# Substitutions in a nanobody against a DUF35 domain-containing protein

The target is a DUF35 domain-containing protein from the bacterial family Micromonosporaceae; the sequence here may cover just one domain. Its site combines strands bearing aromatic, aliphatic and charged side chains with neighbouring helices and loops.

Target sequence: MDAGRVWRLYHRGELVGEIDEQSHDFPWTYGRFRPLPGFEPLRPLFVARSAALDADDDETMIRIGDEIRAAVTMTHPDGRPVAEFLLSIEDDEAGFRWHDEPFEDG

The binder is a nanobody (VHH) that engages this site mainly through its CDR loops.

Starting sequence: QVQLQESGGGLVQPGGSLRLSCAASGFTLGPYQISWVRQAPGEGREWVSDILIYVNSIFYADSVKGRFTIARDNVKNTLYLLMDSLKSDDTAVYYCARTKTYLPPYNREKNMHWGQGTQVTVSS

Co-folded model of the target and the binder:
């Protein structure tokens, strides 16, 4: 109906996708993912992580998750950078959780 | 196989404190997302706090922020919810729940493992 909240993904400074916010399941936010052409090089990472998740391969899932976080930056609907996030994209669905401050060292 | 057992609930006066425990067996806590969720009589479930241990990503609901704290003991494979400044609105059955991270909503619900719950009652 109205213009919703749109989160944006960047790779090497290029806008590669947008997430139209739809729902929440604390602490996760979910939305519809709209890829741009620059997303195509990243798509295999998301596919591989989903496959690792389905195979109960936790080590691979975490490693690819870290690769995604290193390759992608995200901005809030108002354009402010997201400090830290964990992001899932499957087809046209995205889920993420985010923090305004960097994660603490483990 | 995968089991979560909550304990530490009880009756406490407003302003009091409790420590809930969530003892895990059949898996180690590290790679999983663990949540504390509460349900008051006649109410829906309310997510209270959540931790993704391997990156130390911790959230608290606004209703408990500043009063509740998650802590963990990796040797005992146990997660704690430290509750201070308790109010009557905190009365509920408290559950801990486990899921894998990065799941979409449908897959997350399908992969949830729940404990049996522990009753917390805050009454004067």
């Amino acid at each position: 109906m109205d213009a919703g909240r749109v989160w944006r993904l960047y790779h090497r400074g290029e806008l590669v996708g947008e997430i139209d916010e739809q729902s929440h399941d604390f602490p996760w936010t979910y939305g519809r993912f709209r890829p741009l052409p620059g997303f195509e090089p990243l798509r295999p990472l998301f596919v591989a992580r989903s496959a690792a998740l389905d195979a109960d391969d936790d080590e691979t899932m975490i490693r690819i998750g870290d690769e995604i976080r290193a390759a992608v930056t995200m901005t809030h609907p108002d354009g402010r950078p997201v400090a830290e996030f964990l992001l899932s994209i499957e087809d046209d669905e995205a889920g993420f959780r985010w923090h305004d401050e960097p994660f603490e060292d483990g | 196989q995968v089991q979560l057992q909550e304990s530490g609930g009880g009756l406490v006066q407003p302003g009091g404190s409790l420590r809930l425990s969530c003892a895990a067996s059949g898996f180690t806590l590290g790679p999983y997302q663990i949540s504390w969720v509460r349900q008051a009589p006649g109410e829906g479930r309310e997510w209270v706090s959540d931790i993704l241990i391997y990156v130390n990503s911790i959230f608290y609901a606004d209703s408990v922020k500043g009063r509740f704290t998650i802590a963990r003991d990796n040797v005992k494979n146990t997660l704690y919810l430290l509750m201070d400044s308790l109010k009557s609105d905190d009365t509920a059955v408290y559950y801990c729940a486990r899921t894998k991270t990065y799941l979409p909503p449908y897959n997350r619900e399908k992969n949830m493992h729940w404990g049996q719950g522990t009753q917390v009652t805050v009454s004067s």

None of these binders has been made or assayed, and all structures and outcomes are computed. Residues are numbered sequentially along each chain, not by an antibody scheme. Each step modifies the current lead, the best design up to that point.

## Step 1: T101→P

The T101→P variant, set against the starting design, is predicted to be a stronger binder. In CDR3, threonine only grazes target W28, L53 and M61, and proline makes similarly faint contact. Binder Q33 gains packing against target W28, while binder L52 loosens from target L86. Proline may help by restricting the shape of the loop. This variant becomes the current lead.

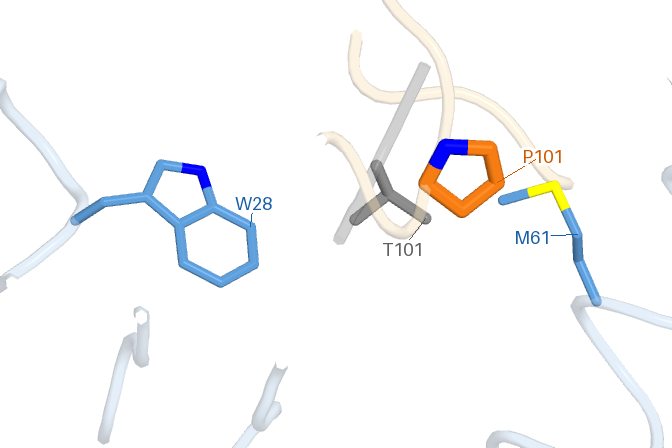
T101→P beside target W28 and M61, with the old side chain gray, the new one orange and target residues blue. The close-ups each come from a single predicted structure, whose polar contacts are dashed; the text follows the consensus of the predictions, so the two can differ.

## Step 2: S57→I

Relative to the current lead, S57→I is expected to bind far worse. The CDR2 serine hydrogen-bonds to target R97 and H99, and its backbone also bonds to R97. Isoleucine has no hydroxyl and adds branched bulk, which may disrupt this arrangement, but the variant cannot be placed reliably enough to tell. Serine stays.

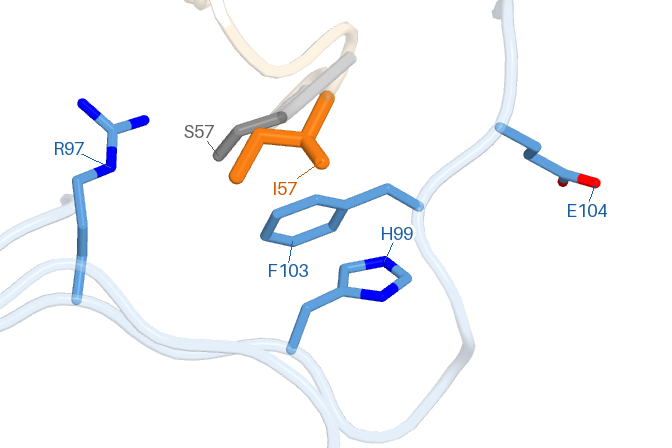
S57→I with target R97, H99, F103 and E104.

## Step 3: L103→G

The L103→G variant's predicted affinity sinks below that of the current lead. Leucine merely brushes target S88, as glycine does target Y30, but the packing changes seen at binder Q33 and L52 in step 1 are reversed. Glycine may leave CDR3 too flexible, and leucine is kept.

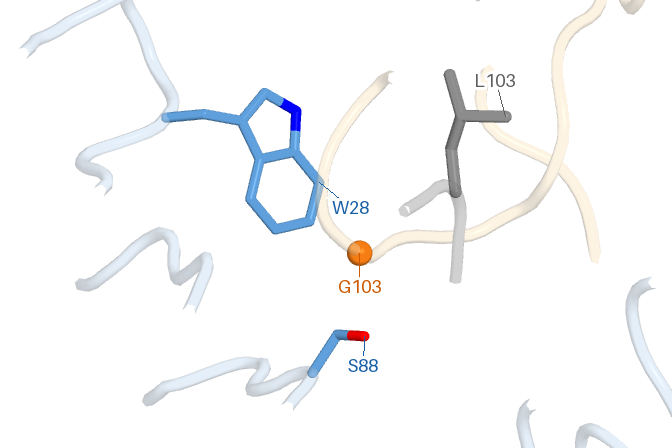
L103→G near target W28 and S88.

## Step 4: P104→F

Set against the current lead, P104→F is modelled as a stronger binder. Proline hardly reaches target S88 and E90, whereas phenylalanine lies against both, along with target Y30, E93 and A94. The aromatic ring probably covers strand surface that proline leaves open. Binder P101 also settles against target M61, and binder R108 against target W28. The substitution is carried forward.

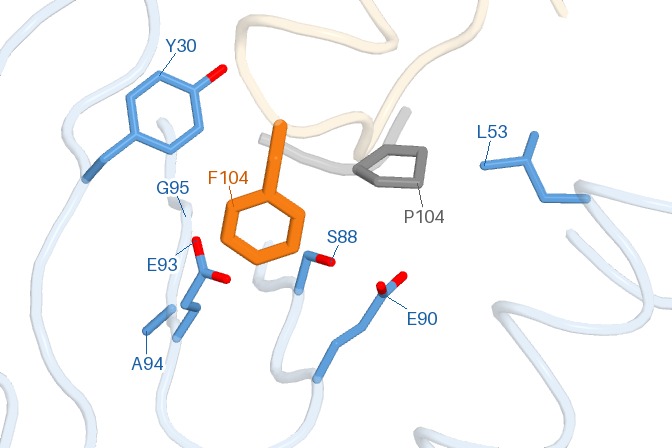
P104→F among target Y30, S88, E90, E93 and A94.

## Step 5: Y102→L and F104→P

Relative to the current lead, Y102→L with F104→P is predicted to bind far worse. Binder Y102 nestles among target W28, R49, M61, L86, L87 and S88, with a backbone hydrogen bond to S88. Leucine manages only glancing contacts, and proline gives up the surface gained in step 4. Both aromatic losses plausibly contribute, and the lead is unchanged.

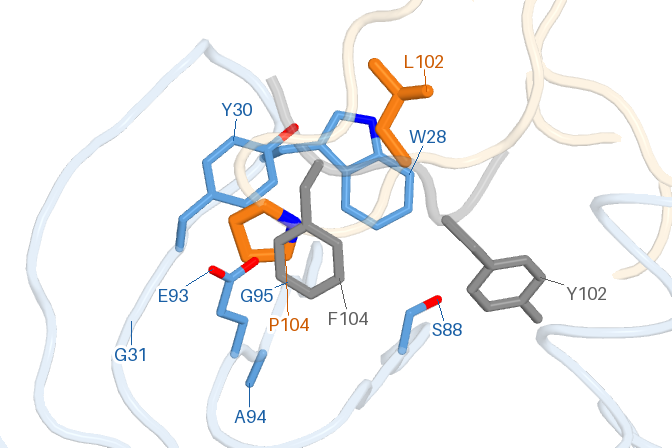
Y102→L and F104→P with target W28, Y30, S88 and E93.

## Step 6: Q33→E and L52→I

With Q33→E and L52→I, computed affinity rises above that of the current lead. In CDR1, glutamate preserves glutamine's hydrogen bond and packing with target W28 and adds a salt bridge to target R97. In CDR2, isoleucine rests against target W28 and R97, where leucine only skims target L86 and R97. Charge pairing and closer fit may both help, though their shares cannot be separated. Both substitutions join the lead.

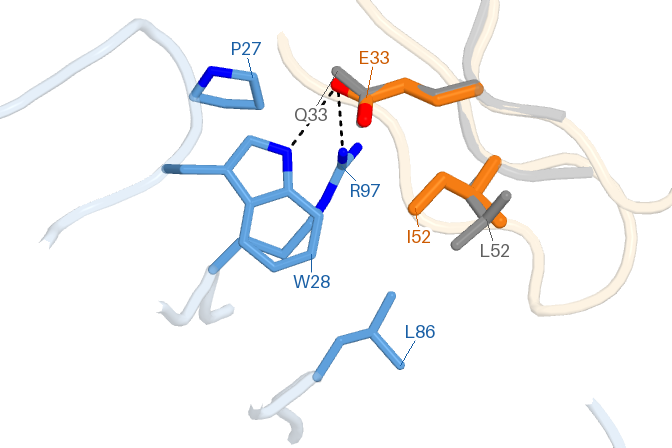
Q33→E and L52→I with target P27, W28, L86 and R97.

## Step 7: Y102→L and R108→S

The variant with Y102→L and R108→S is predicted to be a much weaker binder than the current lead. Leucine again fails to reproduce tyrosine's packing. Binder R108 forms a salt bridge with target D25, hydrogen-bonds to the target backbone at D25 and F26, and leans on target W28; the short, neutral serine holds no lasting contact. Either loss could matter, and neither substitution is kept.

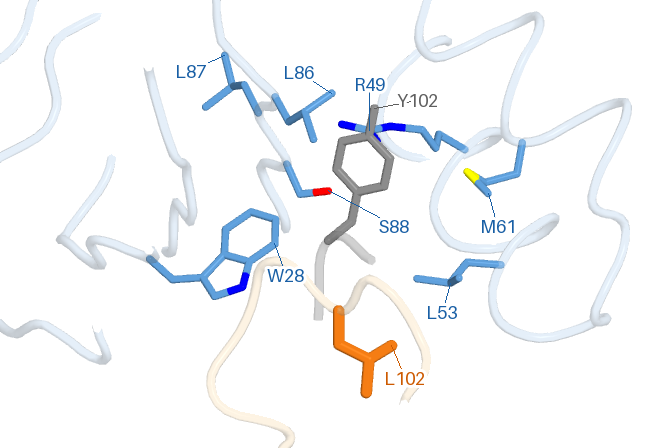
Y102→L amid target W28, R49, M61, L86 and S88.

## Step 8: D50→F and V55→L

Relative to the current lead, D50→F with V55→L is expected to bind worse. Phenylalanine contacts target F26 and P27 but forfeits aspartate's salt bridge to target R97, and binder W47 and R108 lose their interactions with target F26. Leucine meets target L86 and F103 just as valine does. The lost charge pair is a likely cause, though it is not tested alone. The lead stands.

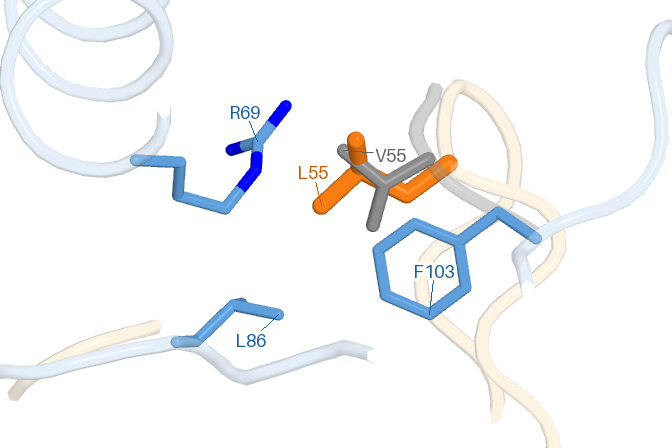
V55→L beside target R69, L86 and F103.

## Step 9: P105→S

The P105→S variant's predicted affinity stays about level with the current lead's. Proline's packing against target Y30 gives way to packing and a hydrogen bond with target D25, while binder Y102 loses its backbone bond to target S88. Gains and losses appear to cancel, and proline remains.

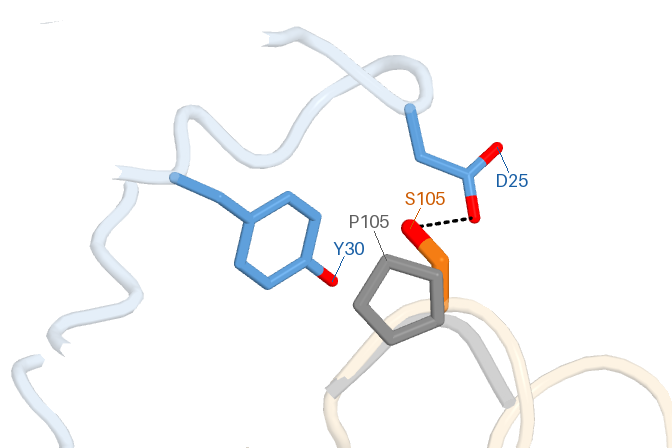
P105→S with target D25 and Y30.

## Step 10: P101→V

The P101→V variant, set against the current lead, is modelled as a roughly equivalent binder. Proline now sits against target L53; valine instead meets target W28, from which binder Y102 loses its packing. Either compact nonpolar residue seems acceptable, and the lead keeps proline.

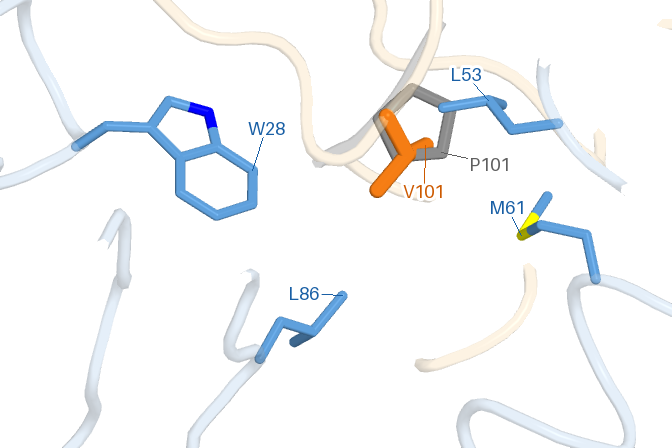
P101→V near target W28, L53, M61 and L86.

## Step 11: Y102→E

Relative to the current lead, Y102→E is predicted to bind worse. Glutamate forms a salt bridge with target R49 and hydrogen-bonds to target S88, but lacks tyrosine's packing against target M61, L87 and S88. In this partly hydrophobic setting, the polar gains probably cannot repay the lost ring and the cost of stripping water from a charge. Tyrosine stays.

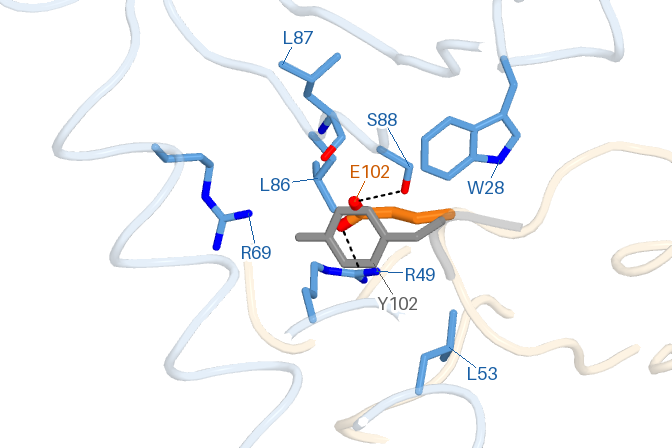
Y102→E among target W28, R49, L86, L87 and S88.

## Step 12: I58→H and R108→P

With I58→H and R108→P, computed affinity sinks far below the current lead's. Binder position 58 makes only marginal contact before and after. Proline abandons arginine's interactions with target D25, F26 and W28, and binder Y102 loses its packing with target M61 and its bond to target S88. This suggests a disturbed CDR3, although histidine may contribute. Neither substitution is adopted.

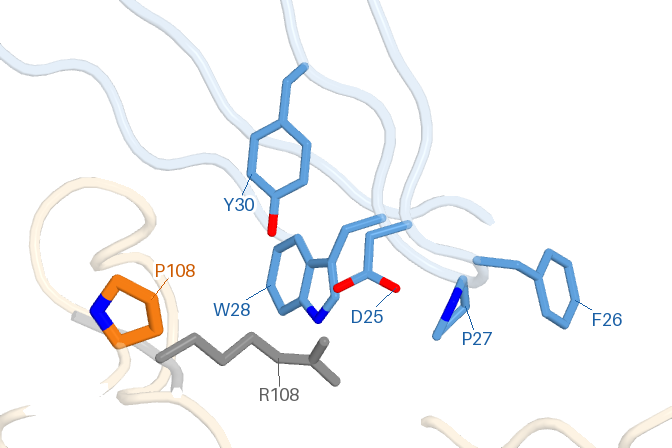
R108→P with target D25, F26, P27 and W28.

## Step 13: E33→Y and F104→H

Set against the current lead, the variant with E33→Y and F104→H is expected to be a much weaker binder. Tyrosine still lies against target W28, but without glutamate's hydrogen bond or its salt bridge to target R97. Histidine, smaller and more polar than phenylalanine, only grazes target Y30 and E93. Binder L103 takes over some of that surface, while binder Y102 loses packing. The damage appears distributed, and the lead is retained.

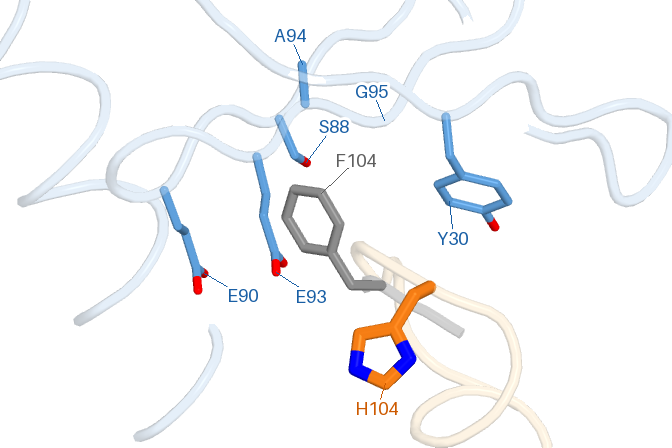
F104→H beside target Y30, S88, E90 and E93.

## Step 14: I53→V

Relative to the current lead, I53→V is predicted to bind about the same. Neither side chain contacts the target persistently, so trimming this CDR2 residue presumably leaves the interface undisturbed. Isoleucine stays.

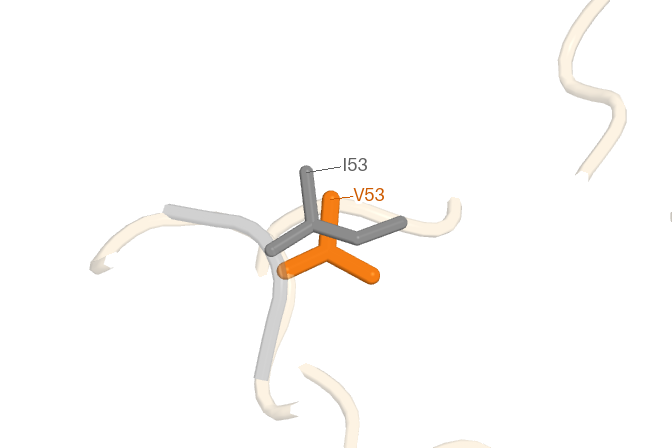
I53→V, with no target residue near enough to draw.

## Step 15: V55→I

The V55→I variant's modelled affinity remains roughly level with the current lead's. Isoleucine keeps valine's contacts with target L86 and F103 and also reaches target R69, apparently to little benefit. Valine is kept.

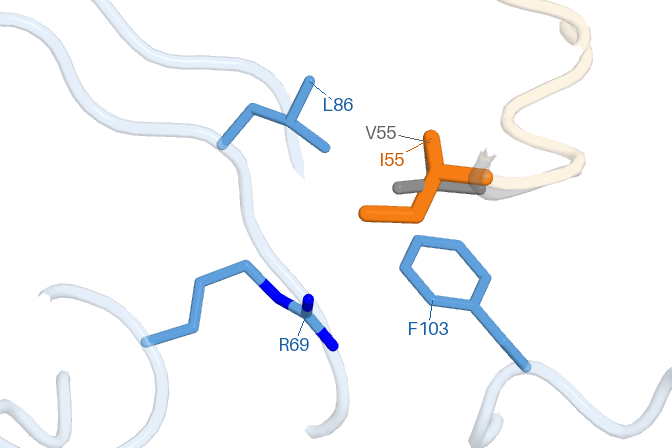
V55→I with target R69, L86 and F103.

## Step 16: S57→W

The S57→W variant is predicted to be a much weaker binder than the current lead. Tryptophan spreads over target E84, F85, L86, R97, W98 and H99, but serine's hydrogen bonds vanish and binder V55 parts from target F103. Taken with step 2, this suggests that small size and hydrogen bonding matter more here than contact area. Serine remains.

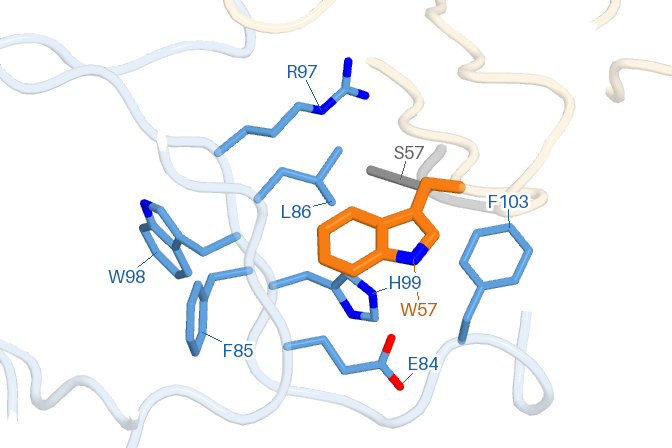
S57→W among target E84, F85, L86, R97, W98 and H99.

## Step 17: F104→W

Relative to the current lead, F104→W is expected to bind about equally well. Tryptophan covers much the same patch, exchanging target S88 for G95 and hydrogen-bonding to target E90. Binder Y102 loses its backbone bond to target S88, perhaps offsetting that gain. Phenylalanine stays.

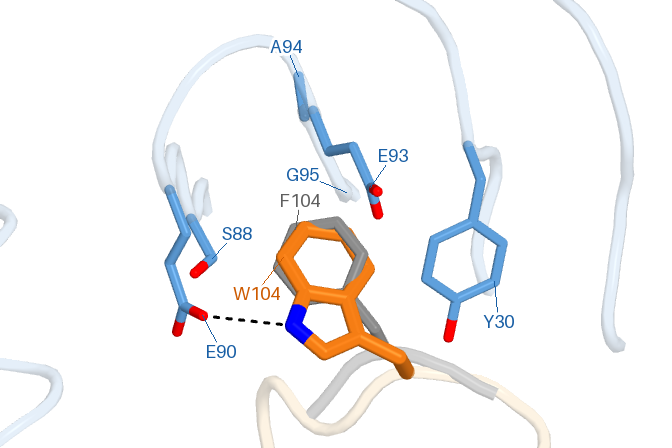
F104→W with target Y30, S88, E90, E93, A94 and G95.

## The final design

The best design overall is the lead from step 6, carrying Q33→E, L52→I, T101→P and P104→F. It is predicted to bind far better than the start, with a confidently modelled interface.

Final sequence: QVQLQESGGGLVQPGGSLRLSCAASGFTLGPYEISWVRQAPGEGREWVSDIIIYVNSIFYADSVKGRFTIARDNVKNTLYLLMDSLKSDDTAVYYCARTKPYLFPYNREKNMHWGQGTQVTVSS

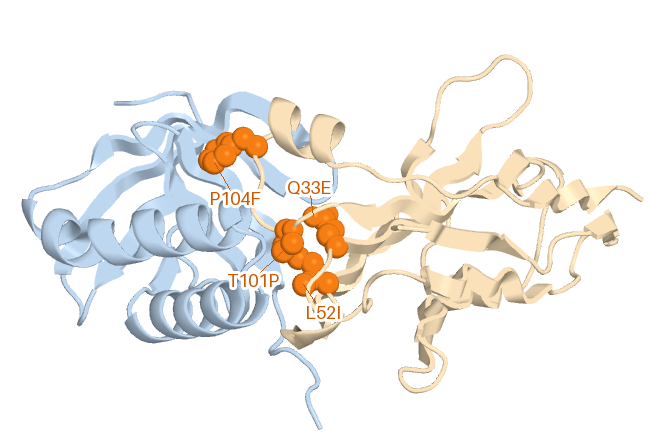
The final complex, with the target pale blue, the binder pale orange and side chains that differ from the start as orange spheres.

## What this target wants from a binder

In CDR3, the predictions favor large aromatic side chains: tyrosine at 102, between the target's helix and strands, and phenylalanine or tryptophan at 104, beside target Y30. Proline or valine suits binder position 101, and leucine is preferred to glycine at 103.

Around target R97, they favor a small hydrogen-bonding serine at binder position 57, acidic residues at 33 and 50, and isoleucine at 52, while binder R108 complements target D25. Apart from serine, these preferences rest on paired substitutions and are less certain.

The changes tried singly at binder positions 53, 55 and 105 make little predicted difference. The changes to avoid are bulk at 57, loss of the large rings at 102 and 104, and removal of the charges facing target R97 and D25.